# Substitutions in a minibinder against an Immunity protein 45 domain-containing protein

The target was an Immunity protein 45 domain-containing protein from Alphaproteobacteria.

Target sequence: MPVRARPPVKRRLSEAARRRRFQSRVWRKLTDPAPEEIWRGAVFRFPARWPYEDTVDYLLTDQNGDFALVVATGYKAGIIKLVLPDEAYAPREGARAISRSWMISNWERWIYEECGARDVLVADGYPAPR

Starting binder sequence: NREMEAKLEIIRSKLRAIAALSSSSEKWIKLHDLHREALRVVNANQESDEALELFDRVDQLFTDQQIALIESK

Here is the predicted structure of the unmutated complex.
């Protein structure tokens, strides 16, 4: 596919910062100030109620070009919970990411109604094992 | 529990109606809503194996719909 002229170079993470980002399991609230884009590999950790465990993780995956949440923990681990709708994608040109704003606004309606978005923690991913 | 049984029967009836639909997008929407409904019933009736079994059945059907959506693209 022919590519349009490349956009101006945006600020990029240094190699050291990239390594630190993926070596650290830093949990922040979904509602904390953060970049709009949530990238593939992100983990959403939230309190859950019966029949789920007290805490559940969903992993943001790329399923053949569609972003989907997969259950990462507990008795439902491994299932594809939800293919995210087109409205969930970050609107920024060229970004393959999920919109943080959409996730905050739609968590209860689309993802898990028994937990408010303010109780959801997000990490960039699980750290690489040593 | 008569109230729980009535709710479970409503869910079963909705599953039958969904099975009759030809539209994948309509099935998705209705299964999403039914999944939430089944989850509320099982949460309110934690001792009931019947409620859990029905929730797991609805959950599996919704999962199957997600897989079908991915495969259709």
């Amino acid at each position: 596919m022919p590519v349009r002229a490349r956009p101006p170079v945006k600020r990029r993470l240094s190699e050291a910062a990239r390594r630190r980002r993926f070596q650290s399991r830093v949990w922040r609230k979904l509602t904390d100030p953060a970049p709009e884009e949530i990238w593939r590999g992100a983990v959403f950790r939230f309190p859950a109620r019966w029949p789920y465990e007290d805490t559940v993780d969903y992993l943001l995956t790329d399923q053949n070009g569609d972003f989907a949440l997969v259950v990462a923990t507990g008795y439902k681990a491994g299932i594809i919970k939800l293919v995210l709708p087109d409205e969930a994608y970050a609107p920024r040109e060229g970004a393959r990411a999920i919109s943080r704003s959409w996730m905050i606004s739609n968590w209860e309606r689309w993802i898990y109604e028994e937990c408010g978005a303010r109780d959801v923690l997000v990490a960039d991913g699980y750290p690489a094992p040593r | 529990n008569r109230e729980m049984e009535a709710k479970l029967e409503i869910i079963r009836s909705k599953l039958r109606a969904i099975a009759a639909l030809s539209s994948s997008s309509e099935k998705w929407i209705k299964l999403h809503d039914l999944h939430r409904e089944a989850l509320r019933v099982v949460n309110a009736n934690q001792e009931s194996d019947e409620a859990l079994e029905l929730f797991d059945r609805v959950d599996q059907l919704f999962t199957d719909q997600q897989i079908a959506l991915i495969e259709s693209k």

All structures and binding outcomes here were predicted by computer, not measured.

Step 1. The substitution was H to F at position 32, in the binder's second helix, where histidine lay against the target's W110 and hydrogen-bonded to its backbone. The variant was predicted to engage the target far more tightly than the starting design and became the baseline. F32 kept only the packing, while the binder's R36 gained a hydrogen bond to the backbone of target E108. A nonpolar ring probably suited the tryptophan better than a polar one.

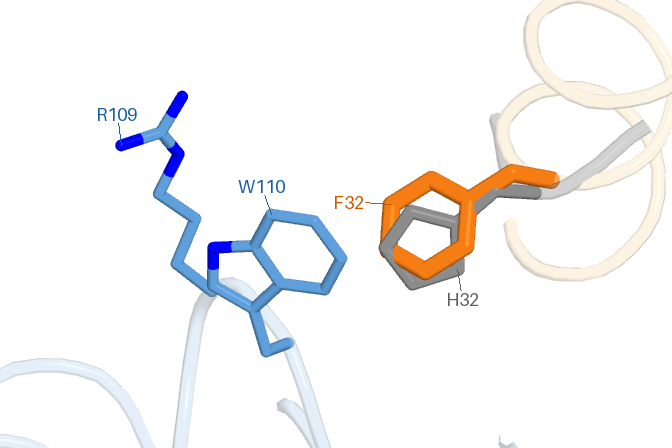
H to F at position 32 near target R109 and W110, with the old side chain gray, the new one orange and target residues blue. Each close-up shows one of several predicted models, with close polar atoms joined by dashes; some don't hold up in repeat predictions, and the text doesn't count them.

Step 2. This step combined F to V at position 32, Q to F at 60 and Q to R at 66. F32 rested on target W110, Q60 had no lasting contact, and Q66 met target L82 and the V83 backbone. The set seemed to hurt predicted binding badly and was dropped. No reliable complex emerged; losing the ring at 32 was one plausible cause.

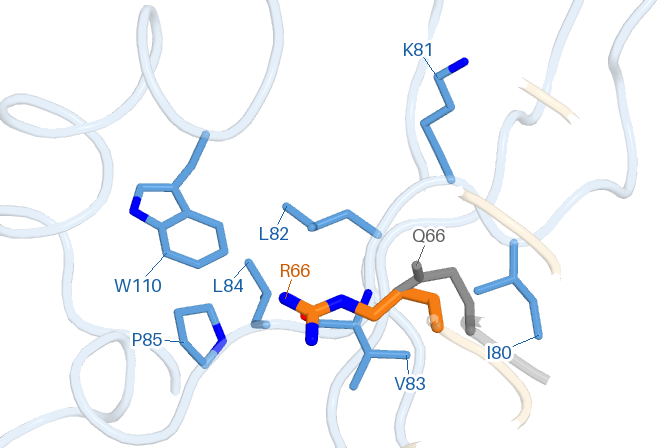
Q to R at position 66, with target I80 through P85 and W110.

Step 3. R to N at position 40 replaced a second-helix arginine that formed a salt bridge with target E113. The computed outlook was strongly negative, so the baseline stayed. The binder could not be placed with confidence, probably because asparagine lacked both the charge and the reach to pair with that glutamate.

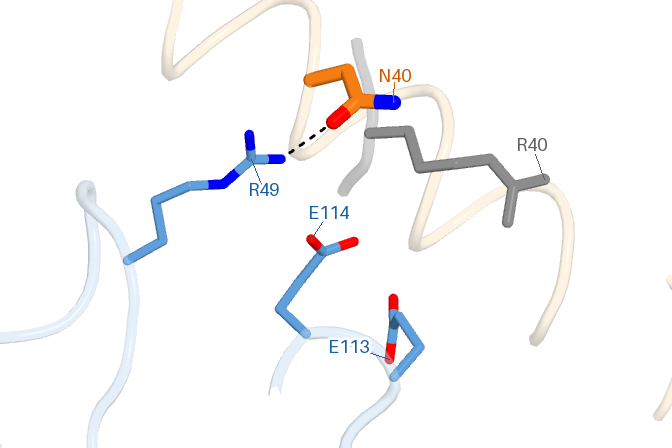
R to N at position 40, with target R49, E113 and E114.

Step 4. N to E at position 43 changed a residue near the end of the second helix that hydrogen-bonded to target R49 and the W50 backbone. Predicted affinity stood far below the baseline's, and asparagine was kept. E43 formed a salt bridge with R49, but lost the backbone bond and sat near the target's like-charged E114. Those costs, with lost packing on target R109, Y112 and L82, apparently outweighed new contacts along the target's I80 to V83 strand.

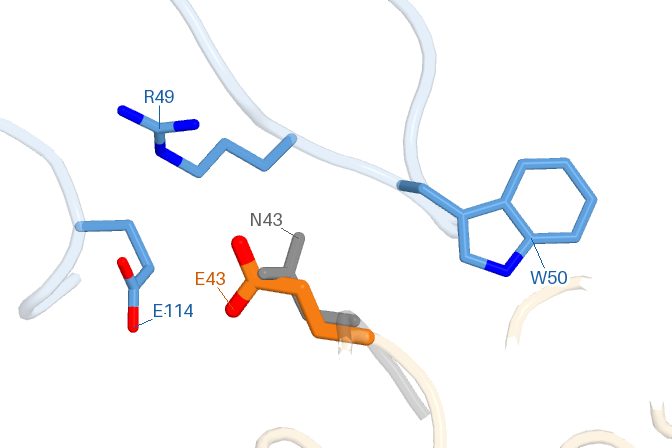
N to E at position 43, with target R49, W50 and E114.

Step 5. The substitutions were N to F at position 43, F to Q at 62 and Q to F at 66. N43 bonded to target R49 and W50; F62 and Q66, in the third helix, leaned on target L82, with Q66 also bonding to the V83 backbone. The net prediction was much poorer binding, and none was retained. No dependable pose resulted, perhaps because the phenylalanines could not replace the hydrogen bonds.

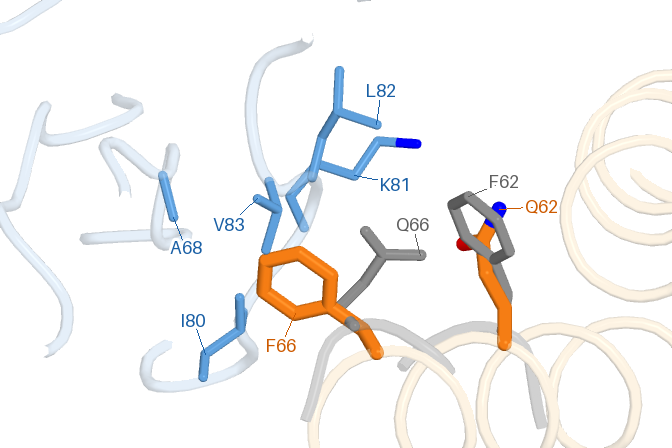
Q to F at position 66 and F to Q at 62, overlaid on the earlier pose, with target A68 and I80 through V83.

Step 6. F to D at position 55 altered a third-helix residue lying on target P51 and Y52. The variant was predicted to hold the target far less tightly than the baseline and was discarded. D55 still touched P51 and gained a salt bridge with target K76, but left Y52, while the binder's W28 shifted off target L82 and W110. An ion pair was probably poor compensation for aromatic packing.

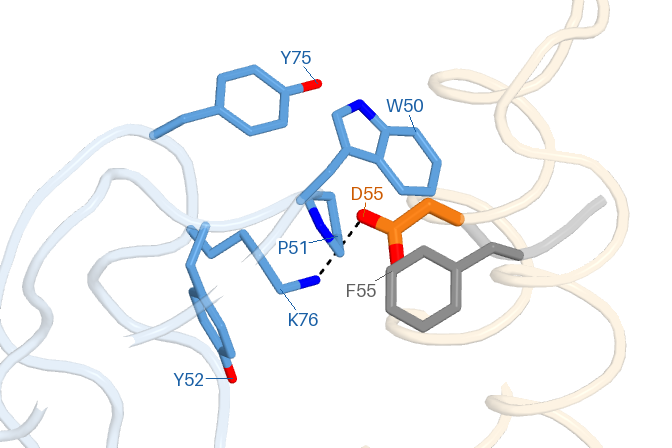
F to D at position 55, with target W50, P51, Y52, Y75 and K76.

Step 7. R to Q at position 40 again replaced the arginine paired with target E113. It seemed to hurt predicted binding and was not kept. Q40 hydrogen-bonded to E113, and the binder's L39 lost contact with target Y112. The penalty was milder than with asparagine, suggesting that length preserved part of the interaction but charge still mattered.

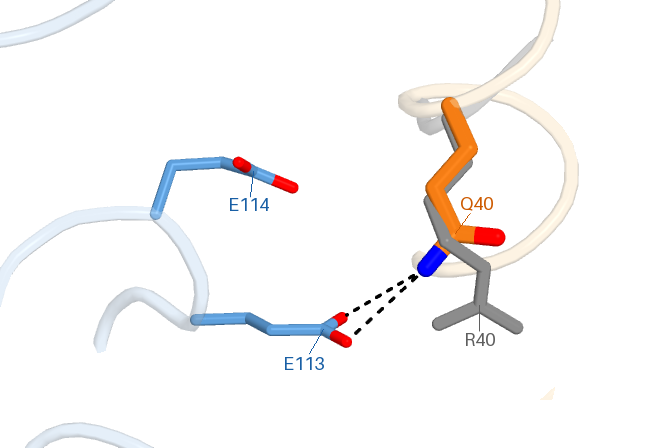
R to Q at position 40, with target E113 and E114.

Step 8. N to T at position 43 came with Q to P at 46, in the loop after the second helix. N43 bonded to target R49 and the W50 backbone, and Q46 lay against W50. The computed outlook was positive, and the pair entered the baseline. T43 kept the backbone bond and touched R49 without bonding to it, P46 rested on W50, and the binder's R40 added packing against target E113. Proline may have stiffened the loop, though neither substitution was tested alone.

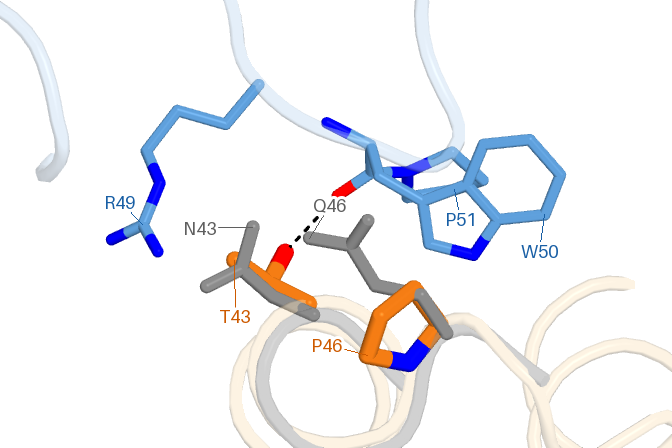
N to T at position 43 and Q to P at 46, with target R49, W50 and P51.

Step 9. V to E at position 42, L to A at 52 and F to M at 55 changed binder residues that all touched target P51. Predicted affinity fell well below the baseline's, and all were dropped. No convincing complex formed. Adding charge and removing bulk together probably spoiled the hydrophobic cradle around the proline.

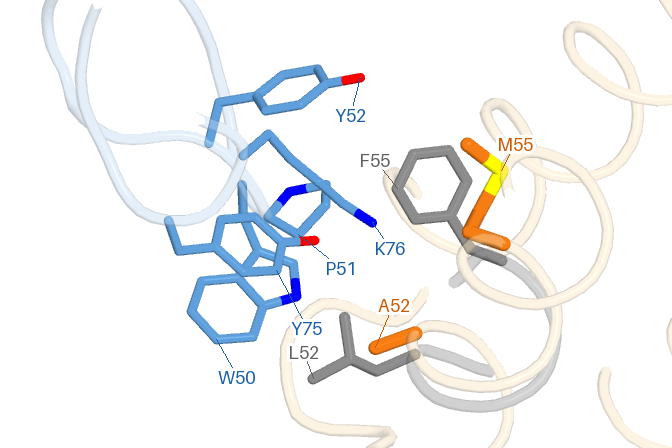
F to M at position 55 and L to A at 52, overlaid on the earlier pose, with target W50, P51, Y52, Y75 and K76.

Step 10. L to R at position 39 accompanied Q to Y at 66. L39 nestled against target P51, Y52 and Y112; Q66 touched target I80 and L82 and bonded to the V83 backbone. Overall, predicted binding was much poorer, and the baseline stood. The pose was uncertain; a charge among those rings or crowding by tyrosine could have been responsible.

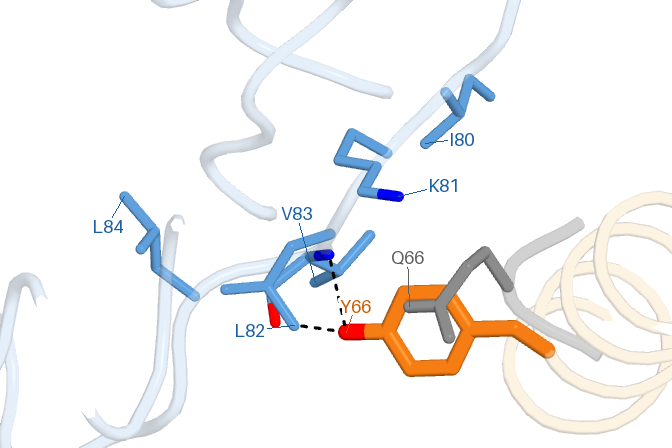
Q to Y at position 66, with target I80 through L84.

Step 11. This step made R to N at position 36, L to W at 39 and Q to Y at 66. R36 bonded to the target's R109 backbone and paired with E113, L39 filled the patch by target P51, and Q66 lay along the target strand. Modelled engagement was far weaker than the baseline's, so the set was rejected. No trustworthy placement emerged, possibly reflecting a lost salt bridge and oversized rings.

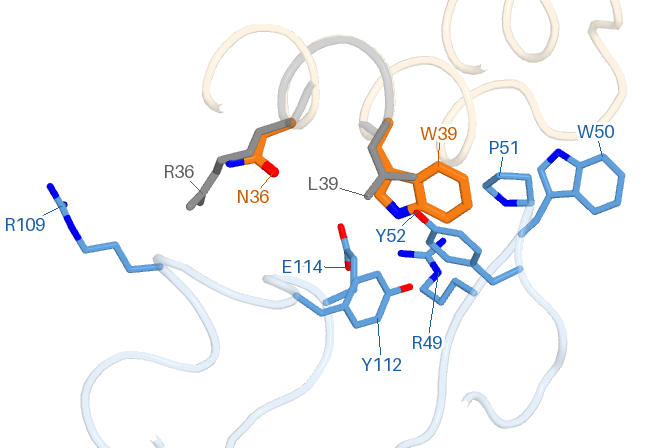
R to N at position 36 and L to W at 39, overlaid on the earlier pose, with target R49 through Y52, R109, Y112 and E114.

Step 12. K to R at position 73 changed the binder's last residue, which formed a salt bridge with target D66. It seemed not to matter for predicted binding, and lysine stayed. R73 made the same bridge, although the binder's R36 lost some packing on target E113. Either positive side chain apparently served here.

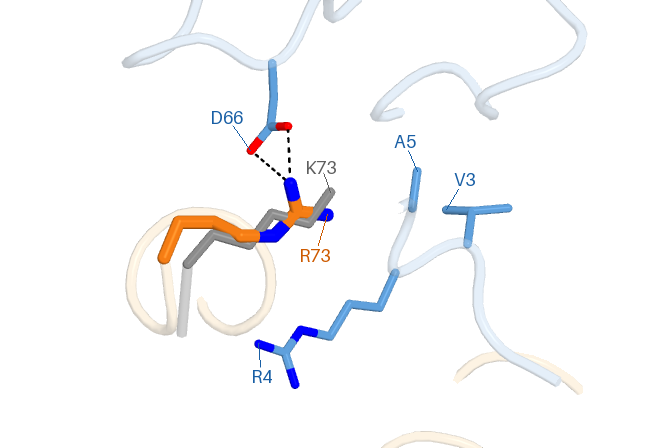
K to R at position 73, with target V3, R4, A5 and D66.

Step 13. R to W at position 36 and R to K at 40 replaced the arginines paired with target E113; R36 also bonded to the target's R109 backbone. The computed outlook was very unfavorable, and both arginines were retained. No reliable pose was found. Lysine preserved the charge at 40, but tryptophan probably could not reproduce the polar contacts of R36.

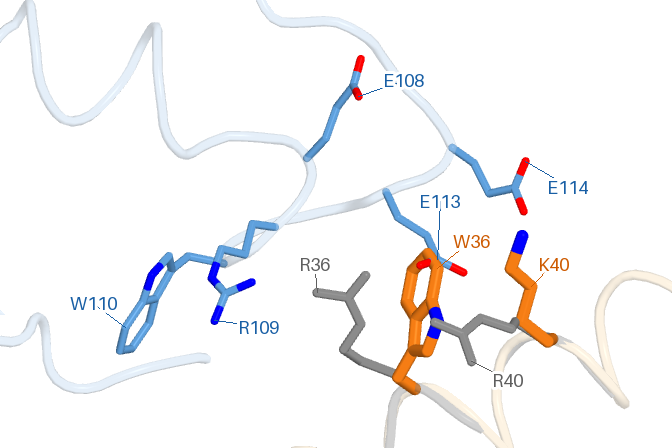
R to W at position 36 and R to K at 40, overlaid on the earlier pose, with target E108, R109, W110, E113 and E114.

Step 14. F to L at position 32 replaced the ring resting on target W110. Predicted affinity stood below the baseline's, so phenylalanine remained. L32 only grazed target R109 and W110, and the binder's R36 lost its bond to the R109 backbone while sitting near that residue's positive charge. Hydrophobicity alone seemed insufficient without a broad, flat ring.

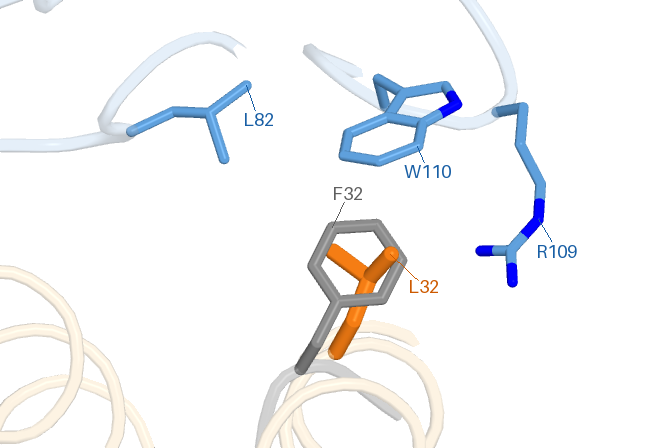
F to L at position 32, with target L82, R109 and W110.

Step 15. The substitutions were L to R at position 39, T to K at 43 and Q to Y at 66. The old residues touched the target's P51 patch, R49 and W50, and the strand around L82, respectively. The upshot was much poorer predicted binding, with the baseline unchanged. As in step 10, there was no credible pose, so lysine did not rescue that pair.

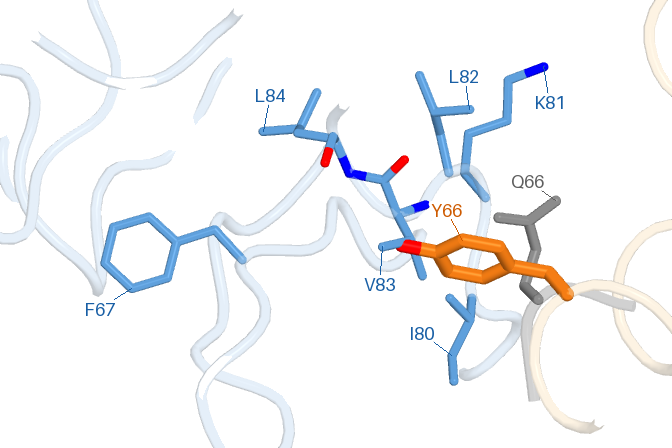
Q to Y at position 66, overlaid on the earlier pose, with target F67 and I80 through L84.

Step 16. F to W at position 62, T to H at 63 and Q to N at 66 all lay in the third helix. F62 only brushed target K81 and L82, T63 touched target I79, and Q66 met target I80, L82 and the V83 backbone. This binder was predicted to engage more tightly than the baseline and replaced it. W62 bonded to the K81 backbone, H63 bonded to the I80 backbone and lay on I79 and I80, and N66 touched I80 and V83. The binder's F32 and I67 also reached L82 and I80, respectively. Ring nitrogens pairing with exposed backbone plausibly helped, but the credit belonged to the whole set.

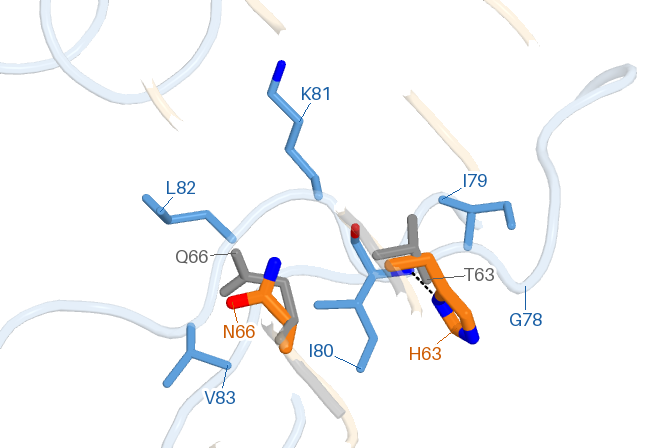
Q to N at position 66 and T to H at 63, with target G78 through V83.

Step 17. This step combined W to F at position 28, F to R at 55 and I to E at 70. W28 touched target L82, F55 target P51, and I70 target Q63 and V83. Together they seemed very damaging to predicted binding and were dropped. The complex was poorly defined, perhaps because charges had replaced hydrophobic contacts.

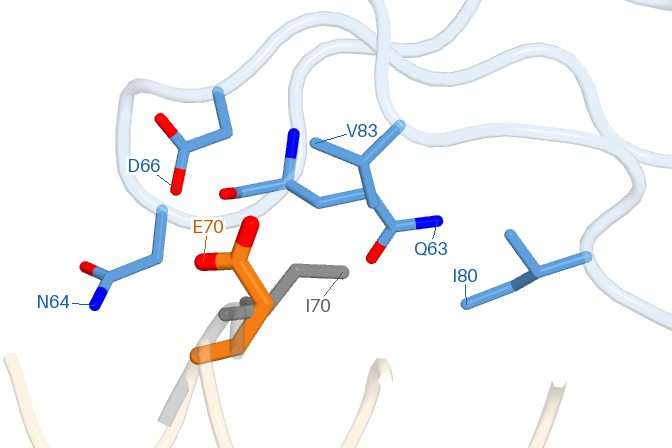
I to E at position 70, overlaid on the earlier pose, with target Q63, N64, D66, I80 and V83.

Step 18. P to L at position 46, D to V at 59 and I to S at 70 came together. P46 lay on target W50, D59 paired with target K76, and I70 touched target Q63 and V83. The modelled outlook was sharply negative, and the baseline held. No firm pose emerged; losing either the salt bridge or the packing might have contributed.

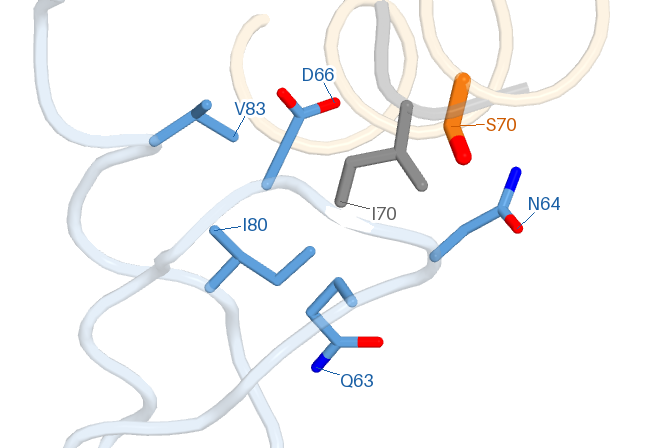
I to S at position 70, overlaid on the earlier pose, with target Q63, N64, D66, I80 and V83.

Step 19. T to K at position 43 accompanied I to T at 70. T43 touched target R49 and bonded to the W50 backbone, while I70 lay on target Q63 and V83. Predicted affinity stood far below the baseline's, and neither was kept. K43 traded its contacts for a salt bridge with target E114, T70 lost V83, and packing on target R109 and Y52 fell away. As in step 4, a new ion pair apparently could not offset the losses.

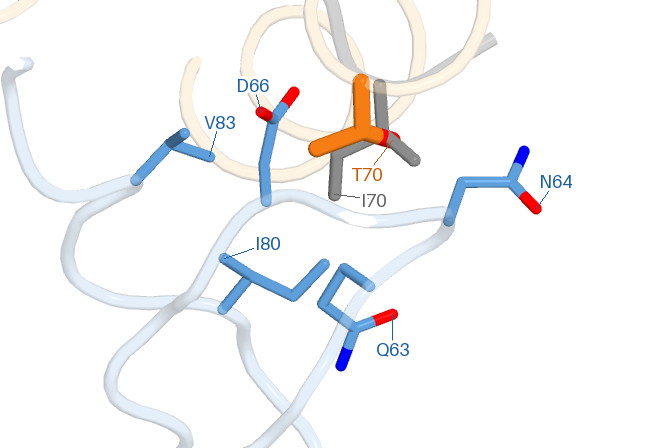
I to T at position 70, with target Q63, N64, D66, I80 and V83.

The best design came from step 16 and carried F32, T43, P46, W62, H63 and N66. It was predicted to bind far better than the starting design, with a confidently modelled interface.

Final binder sequence: NREMEAKLEIIRSKLRAIAALSSSSEKWIKLFDLHREALRVVTANPESDEALELFDRVDQLWHDQNIALIESK

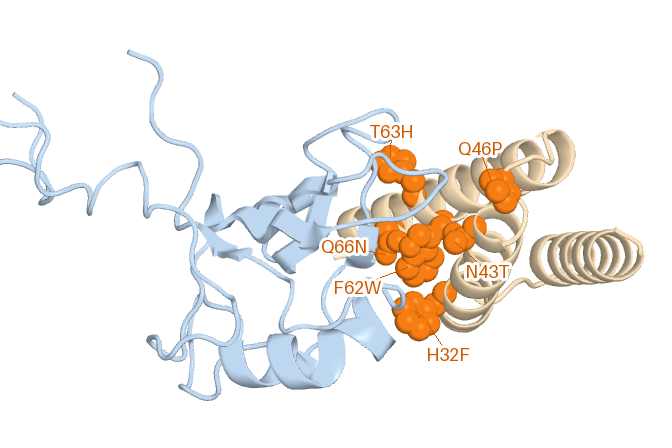
The final complex, with the target pale blue, the binder pale orange and side chains differing from the start as orange spheres.

The predictions favored phenylalanine at binder position 32 against target W110, arginines at 36 and 40 facing target E113, and hydrophobic residues at 39, 42, 52 and 55 around target P51. They favored a small, neutral residue at 43 that could bond to the target's W50 backbone, together with proline at 46. Along the target's I79 to V83 stretch, the preferred combination was hydrogen-bonding rings at 62 and 63, a compact amide at 66 and isoleucine at 70. The binder's D56 and D59 complemented target K76, and either lysine or arginine at 73 suited target D66.

The predictions disfavored shrinking the ring at 32, neutralizing 40, or introducing charge at 43 or 55, even when a salt bridge resulted. Large residues at 66 and replacements at 36, 39 or 70 also fared poorly, but only in combinations, so their individual roles remained uncertain.